User: The target is a predicted transcriptional regulator from Eubacteriales.

Target sequence: MRVDRIYLIAKMAEKDMTLKRLCSITGVSRATLSAVRNGKKCSEDTGRKIAAALGVDVAEIVEMGE

Starting antibody Fv: VH: QVQLVQSGAEVKKPGSSVKVSCKASGGTISNFILSWVRQAPGQGLEWMGWIFSLINETNYAQKFQGRVIITADESSNTAYMELNSLKSEDTAVYYCAKIGLFPGDPPERDSGFAIDIWGQGTMVTVSS VL: DIVLTQTPLSLPVSLGDQASISCRSSQSLLYKYYKNRLHWYLQKPGQSPKLLIYKVSNRASGVPDRFSGSGSGTDFTLKISRVEAEDLGVYFCSQILGFYLFTFGAGTKLELK

Predicted complex (target, then binder):
Amino acid sequence: MRVDRIYLIAKMAEKDMTLKRLCSITGVSRATLSAVRNGKKCSEDTGRKIAAALGVDVAEIVEMGE
Amino acid sequence: QVQLVQSGAEVKKPGSSVKVSCKASGGTISNFILSWVRQAPGQGLEWMGWIFSLINETNYAQKFQGRVIITADESSNTAYMELNSLKSEDTAVYYCAKIGLFPGDPPERDSGFAIDIWGQGTMVTVSS
Amino acid sequence: DIVLTQTPLSLPVSLGDQASISCRSSQSLLYKYYKNRLHWYLQKPGQSPKLLIYKVSNRASGVPDRFSGSGSGTDFTLKISRVEAEDLGVYFCSQILGFYLFTFGAGTKLELK
């Protein structure tokens, strides 16, 4: 899946969520989360972990057309 | 609570430019995605573009590409929309509008990117 | 592009009537990961638009329960069970295609007979 990086960054800013804190909550590596914020694809499991940490459905974070 | 207050009405001649301001309060403008939408008299709503100044990203509707410039000034907490080469058909009320990122109710935690806060609008009249 | 077609464009009513407004999308709003990102706004006379219903059927804060939305895919409906004077104005449906395109219907004017 491809996460919408504009939404991800905006939602993290709204929640005052740092990359470090997102790593801690999701258990996903910093390298993987950084790549996702730069537009790289991730597994559906990673996408669901990010969405859960942000308190939203995975639908909210996916790039249009996914 | 976020509020958006826009600059006052303007009267412009064809071929000139207009720059409408949108000042935010109750939130930091760089942290939200701010859209611009216009409404010609007696007509519907037309999306123009958005800015996310935290990451210096803008996106313009194809119709306005090359004529519209959307900017933000974090120090004044104010966004700007500049429309160049004005024509009479650009006569409209111009709105700034915040995209909502609020979670939906379970199981639907998806806001759908609805616009949740609108400025009061700025009338721009283009007449010869 | 996605075109939203609203019907009717003008809806004359008496206070206390039921009202029904249609919004039809030129293509399905059902996608793999998200469905039916269709919203309704009300613009009262002399005011800015305000969010009424998001994602088909979810009422925005402060919206009374006489407003309801339904539909899926291409066909969507906004209903008002008993029209009040404060409900008069223009209703717009809207969809968003990510952060790239916002599309609005042409509007339906709810007005007194």

Advisor: Every structure and every effect on binding here is a computational prediction, not a measurement.

User: With each chain numbered sequentially, the first design is heavy S111Y/G112A, at CDR-H3 positions with no steady target contact. Does it tighten or loosen the modelled complex?

Advisor: It loosens the modelled complex, so the starting antibody remains the parent sequence. The variant cannot be placed reliably on the target, which leaves the cause unclear.

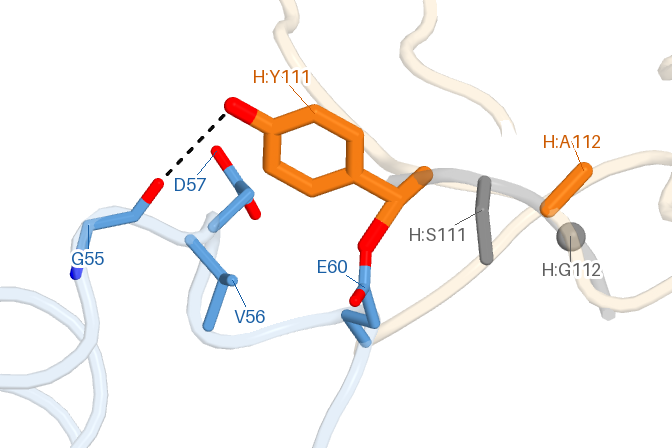
Heavy S111Y/G112A near target Gly55, Val56, Asp57 and Glu60, with old side chains gray, new ones orange and target residues blue. These views use one predicted model apiece and draw its polar contacts as dashes; the description keeps to bonds found in a majority of the models.

User: Heavy Ile33 in CDR-H1 rests against target Ile6 and Ala10. Is the heavy I33Y variant predicted to bind more strongly than the parent sequence?

Advisor: No, it is predicted to be far weaker, and no dependable binding arrangement emerges. A tyrosine ring may be too bulky for the hydrophobic spot that isoleucine occupies.

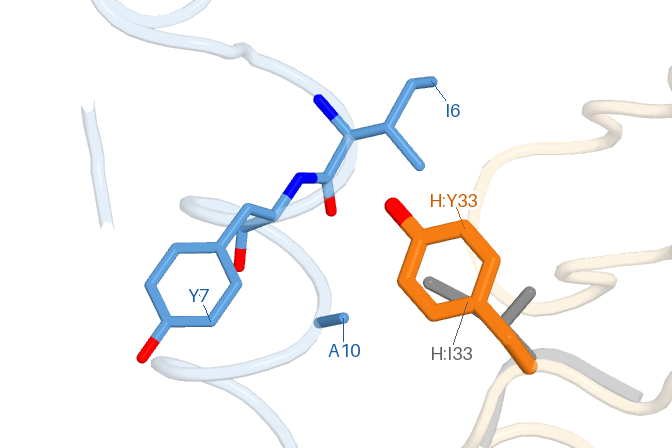
Heavy I33Y laid onto the earlier design's pose, with target Ile6, Tyr7 and Ala10.

User: Next is heavy D105P/G112D with light Y100K. Neither CDR-H3 residue holds a steady contact, and light Tyr100 in CDR-L3 only grazes target Glu63. True or false: predicted binding falls below that of the parent sequence.

Advisor: False; it is predicted to bind better, and this becomes the parent sequence. Light Lys100 forms a salt bridge with target Glu63, while heavy Pro105 and Asp112 make no steady contact. Heavy Asp110 no longer sits near the like charge of target Glu60, although heavy Ile33 loses target Ala10 and heavy Leu101 loses its backbone hydrogen bond to target Lys11. Better charge matching may explain the gain, but no single substitution can take the credit.

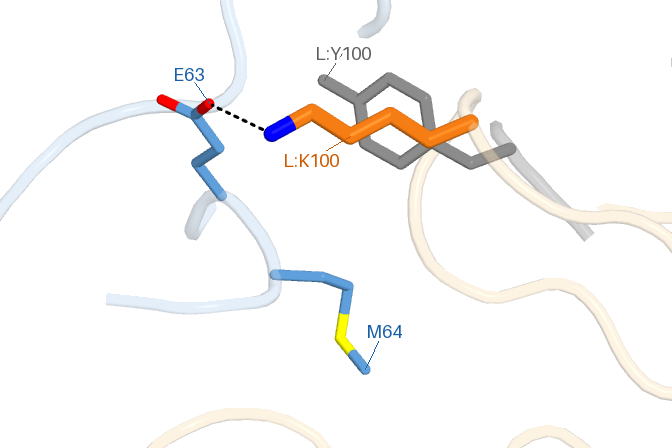
Light Y100K with target Glu63 and Met64.

User: Heavy Leu101 in CDR-H3 lies against target Tyr7, Ala10 and Lys11, and light Tyr31 in CDR-L1 brushes target Met64. Does heavy L101G with light Y31D tighten or loosen the computed complex?

Advisor: It loosens the computed complex. Heavy Gly101 only skims target Lys11 and Glu14, and light Asp31 still brushes target Met64. Heavy Phe113 picks up target Ala10 and Lys11, and light Lys35 pairs with target Asp57. Losing leucine's hydrophobic packing plausibly outweighs these gains, though the light substitution may contribute.

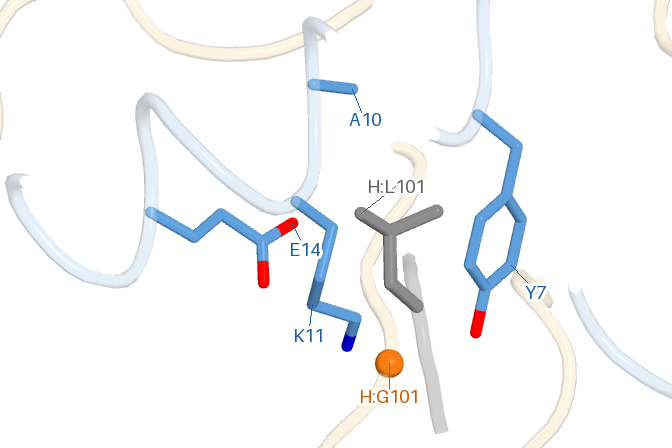
Heavy L101G with target Tyr7, Ala10, Lys11 and Glu14.

User: In CDR-H3, heavy Arg109 meets target Gly55 and Val56, and heavy Ser111 now hydrogen-bonds to target Glu60. Light Arg37 in CDR-L1 just reaches target Ala59 and Glu60. Is heavy R109L/S111G with light R37M a stronger predicted binder?

Advisor: No, it is predicted to be weaker. Heavy Leu109 lies against target Asp57, heavy Gly111 bonds to target Glu60 through its backbone, and light Met37 has no steady contact. Removing arginines beside an acidic surface is a likely cost, but it cannot be separated from losing the serine.

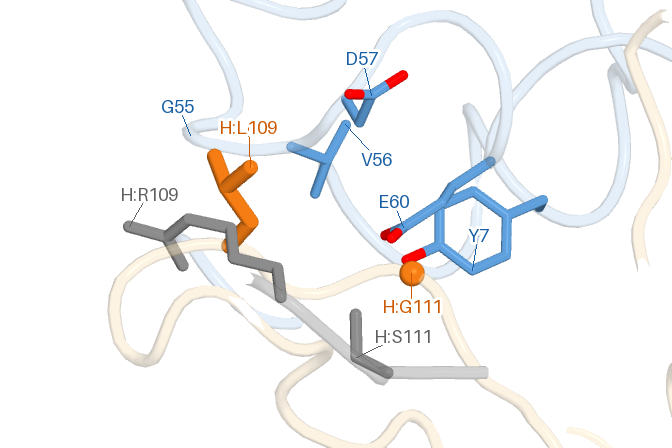
Heavy R109L/S111G, the old binder laid onto the new pose, with target Gly55, Val56, Asp57 and Glu60.

User: Heavy S111R alone replaces that serine bonded to target Glu60. True or false: the modelled antibody no longer binds as well.

Advisor: True, it is predicted to bind less well. Heavy Arg111 contacts target Asp4, Tyr7 and Glu60, forming a salt bridge to Asp4 and hydrogen bonds to the target backbone at Glu60 and Val62. However, heavy Ile33 loses target Ile6, and light Lys100 loses its bridge to target Glu63. Accommodating the long side chain may disturb the rest of the interface.

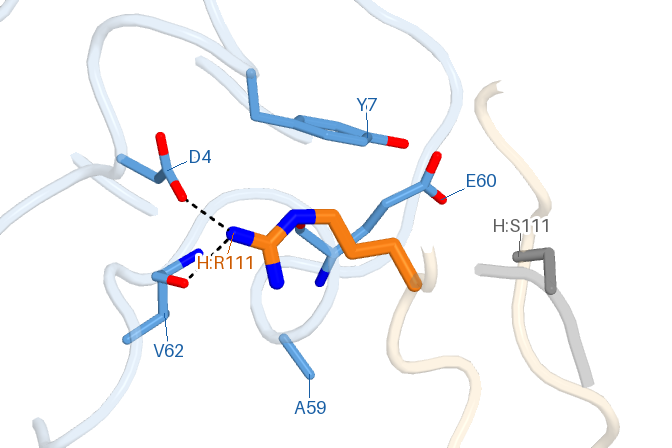
Heavy S111R, the old binder laid onto the new pose, with target Asp4, Tyr7, Glu60 and Val62.

User: Heavy R109G/S111V changes the same residues that meet target Gly55, Val56 and Glu60. Is the modelled complex tighter or looser?

Advisor: It is much looser in the prediction, with no trustworthy pose. Glycine removes arginine's packing surface and valine lacks serine's hydroxyl, so either could be responsible.

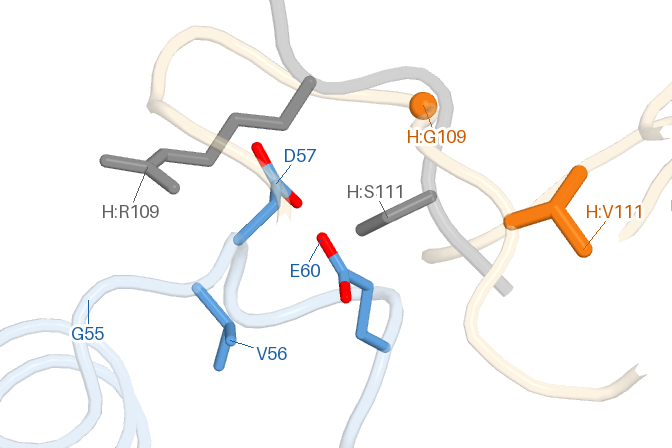
Heavy R109G/S111V with target Gly55, Val56, Asp57 and Glu60.

User: Heavy Leu54 in CDR-H2 makes only glancing contact with target Ile9 and Ala13. Is heavy L54V expected to bind more strongly?

Advisor: No, it is expected to be far weaker, and its position on the target is uncertain. Leucine's slight contacts do not explain so large a loss.

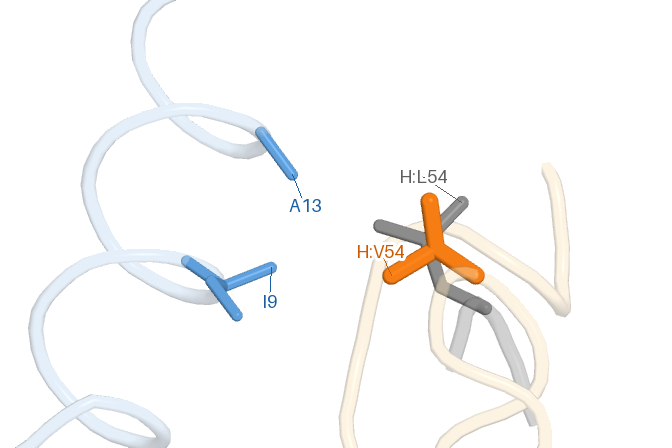
Heavy L54V with target Ile9 and Ala13.

User: Heavy Phe113 in CDR-H3 sits against target Tyr7. True or false: heavy F113I weakens predicted binding.

Advisor: False; predicted binding improves, and the substitution joins the parent sequence. Heavy Ile113 still sits against target Tyr7. The smaller aliphatic side chain may fit the ring better, although the contacts alone do not show why.

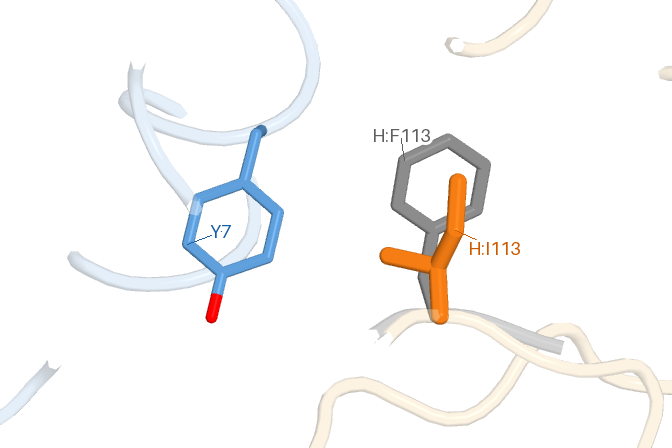
Heavy F113I with target Tyr7.

User: Heavy Asp112 now makes a backbone hydrogen bond to target Glu60 despite their like charges, heavy Ile113 meets target Tyr7, and light Lys100 pairs with target Glu63. Does reverting them, heavy D112G/I113F with light K100Y, tighten or loosen the modelled complex?

Advisor: The modelled complex loosens. Heavy Phe113 keeps target Tyr7, but heavy Gly112 and light Tyr100 lack steady contacts. Light Tyr33 loses its hydrogen bond to target Glu44, and light Arg37 loses a salt bridge to target Glu60. Undoing heavy F113I probably accounts for some of the loss, and the missing polar contacts may add to it.

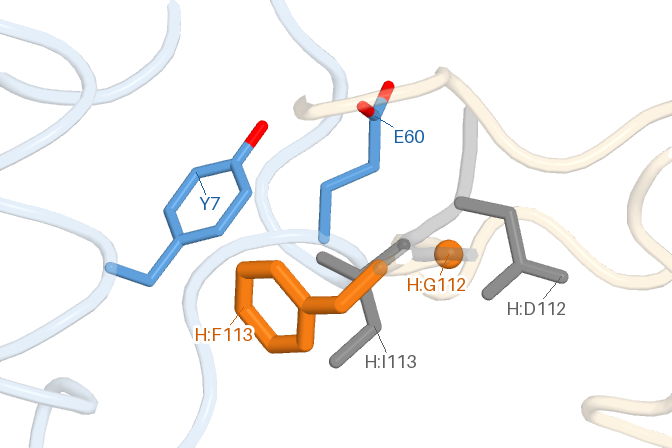
Heavy D112G/I113F with target Tyr7 and Glu60.

User: Light Tyr34 in CDR-L1 hydrogen-bonds to the backbone of target Val62 and leans on target Met64. Is light Y34G a stronger predicted binder?

Advisor: No, it is predicted to be about equivalent, so the parent sequence stays. Light Gly34 has no steady contact, and the links from light Tyr33 to target Glu44 and from light Lys100 to target Glu63 disappear. The contacts do not explain why this is tolerated.

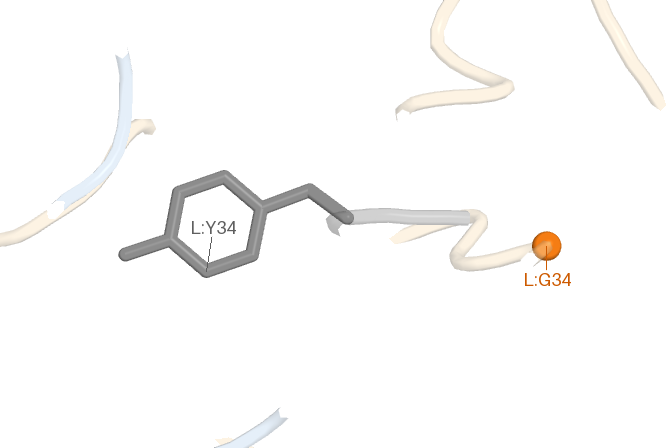
Light Y34G, the old binder laid onto the new pose, with no target residue close enough to draw.

User: Heavy Leu54 grazes target Ile9 and Ala13, heavy Phe102 in CDR-H3 has no steady partner, and light Lys32 in CDR-L1 just reaches target Glu44. True or false: heavy L54T/F102T with light K32N lowers computed binding.

Advisor: False; it is computed to bind about as well, and the parent sequence is kept. Heavy Thr102 hydrogen-bonds to target Glu14, while heavy Thr54 and light Asn32 have no lasting contact. The new bond may offset small losses. Since threonine is branched like valine, branching alone is unlikely to explain the heavy L54V result.

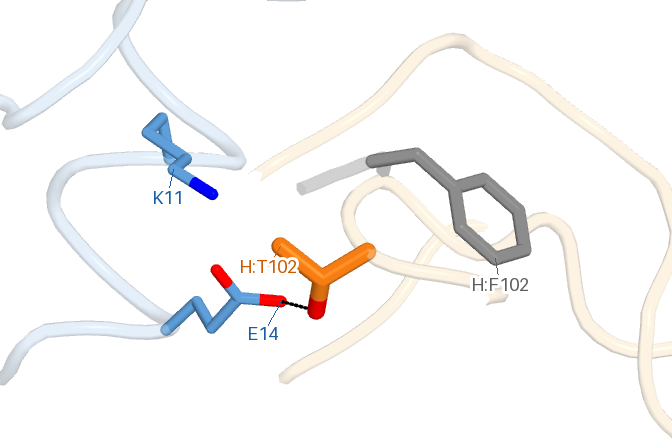
Heavy F102T with target Lys11 and Glu14.

User: Heavy Asn31 in CDR-H1 brushes target Ala13, and heavy Asp112 has its backbone bond to the similarly charged target Glu60. Does heavy N31K/D112G tighten or loosen the modelled complex?

Advisor: It tightens the modelled complex and becomes the parent sequence. Heavy Lys31 lies along target Ala13 and forms a salt bridge with target Asp16, while heavy Gly112 only skims target Glu60. Heavy Ser111 gains a hydrogen bond to the backbone of target Asp57, and light Tyr34 settles against target Val62 and Glu63. The added attraction and the relieved repulsion may both help.

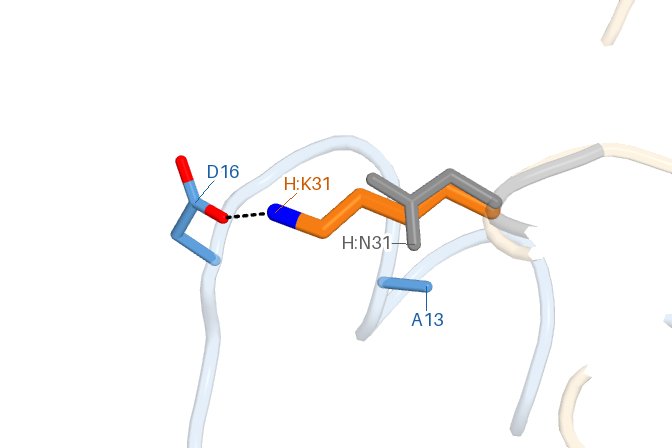
Heavy N31K with target Ala13 and Asp16.

User: Heavy Pro103 in CDR-H3 touches target Val56 and makes a backbone hydrogen bond to target Lys11. Is heavy P103W predicted to be stronger?

Advisor: No, the prediction is weaker binding. Heavy Trp103 covers target Gly55 and Val56 but lacks the bond to target Lys11. Heavy Ile33 also loses target Ala10, and heavy Ser111 its bond to target Asp57. Proline's rigidity may hold the loop in a shape that supports these contacts.

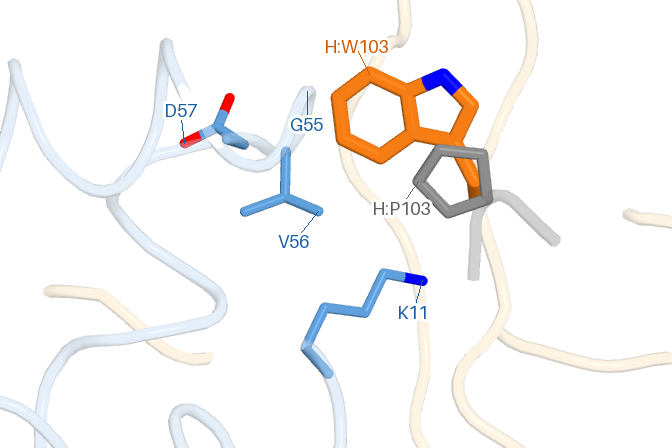
Heavy P103W with target Lys11, Gly55, Val56 and Asp57.

User: Heavy Ile55 in CDR-H2 rests on target Ile9. True or false: with heavy I55Y, the modelled antibody no longer binds as well.

Advisor: True, predicted binding drops. Heavy Tyr55 keeps target Ile9, and heavy Glu57 gains contact with target Ile6. But the hydrogen bonds from heavy Leu101 to target Lys11 and from heavy Ser111 to target Asp57 vanish, as does light Tyr34's packing against target Val62. The larger ring may nudge the whole antibody out of position.

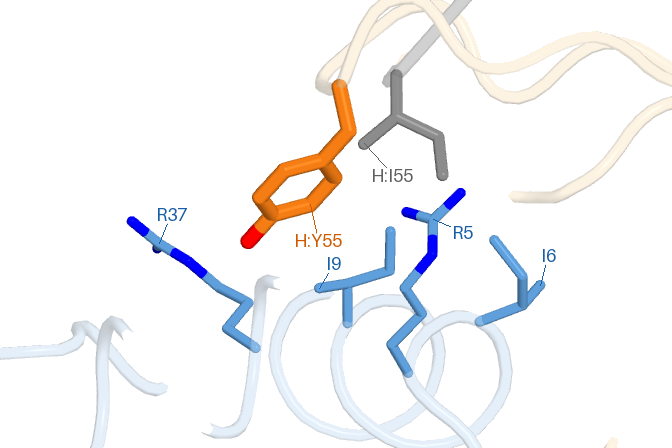
Heavy I55Y with target Arg5, Ile6, Ile9 and Arg37.

User: Heavy Phe52 in CDR-H2 covers target Ile9 and Ala10. Light Arg37 bonds to the backbone of target Ala59 and pairs with target Glu60, while light Lys100 now only grazes target Glu63. Does heavy F52W with light R37G/K100H tighten or loosen the computed complex?

Advisor: It loosens the computed complex greatly, leaving no reliable pose. Crowding by tryptophan and the loss of arginine's polar contacts are both plausible, but no substitution is isolated.

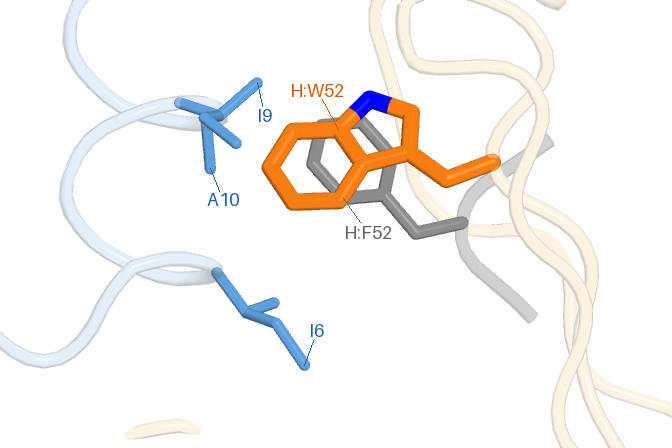
Heavy F52W with target Ile6, Ile9 and Ala10.

User: Heavy Glu57 in CDR-H2 forms a salt bridge with target Arg5, and heavy Gly112 skims target Glu60. Is heavy E57W/G112R a stronger predicted binder?

Advisor: No, it is predicted to be far weaker. Heavy Trp57 trades the bridge for contact with target Ile6, which heavy Trp50 loses, and heavy Arg112 finds no steady partner. Heavy Ser111 and light Tyr34 lose bonds to the target backbone at Asp57 and Met64, respectively, though heavy Ser111 gains target Tyr7 and light Tyr31 gains target Met64. The lost bridge and competition between the tryptophans are likely costs, and the arginine may contribute.

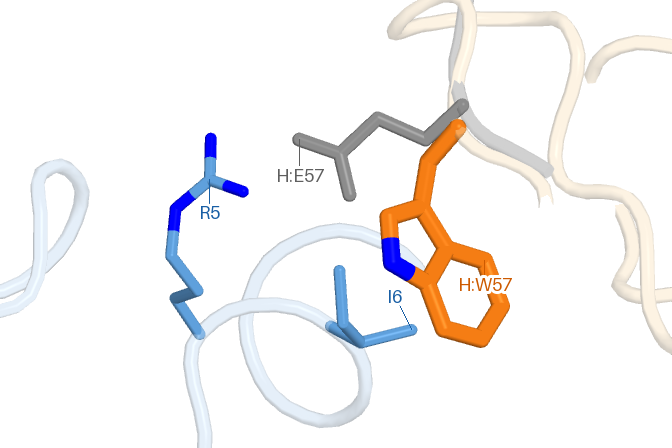
Heavy E57W with target Arg5 and Ile6.

User: Which design is best overall?

Advisor: It is the one carrying heavy N31K/D105P/F113I and light Y100K, with heavy position 112 back at glycine. It is predicted to bind far better than the start, and its interface is modelled with confidence.

Final sequence: VH: QVQLVQSGAEVKKPGSSVKVSCKASGGTISKFILSWVRQAPGQGLEWMGWIFSLINETNYAQKFQGRVIITADESSNTAYMELNSLKSEDTAVYYCAKIGLFPGPPPERDSGIAIDIWGQGTMVTVSS VL: DIVLTQTPLSLPVSLGDQASISCRSSQSLLYKYYKNRLHWYLQKPGQSPKLLIYKVSNRASGVPDRFSGSGSGTDFTLKISRVEAEDLGVYFCSQILGFKLFTFGAGTKLELK

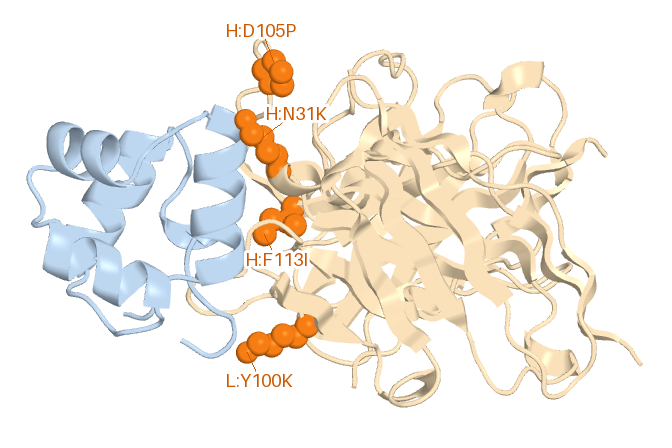
The whole final complex, target pale blue and binder pale orange, with side chains that differ from the start as orange spheres.

User: What does this target want from a binder?

Advisor: The predictions favor closely fitted hydrophobic side chains over the target's helical patch of Ile6, Tyr7, Ile9 and Ala10. Heavy Ile33, Trp50, Phe52, Ile55, Leu101 and Ile113 supply them, along with light Phe99. At heavy 113, isoleucine is preferred to phenylalanine.

Around that patch, they favor complementary charges: heavy Lys31 for target Asp16, heavy Glu57 for target Arg5, and light Arg37 and Lys55 for target Glu60. Rigid heavy Pro103 and small, polar heavy Ser111 add hydrogen bonds. Light Tyr33, Tyr34 and Leu97 cover the target's C-terminal stretch, although light Tyr34 appears dispensable, and light Lys100's salt bridge does not persist.

The predictions argue against bulky aromatics at heavy 33, 55 and 103, valine at heavy 54 and arginine at heavy 111. Less certainly, since the substitutions come in groups, they discourage removing heavy Glu57, Leu101 or Arg109, or light Arg37. A substitution that adds local contacts can still lower predicted binding when established contacts elsewhere give way.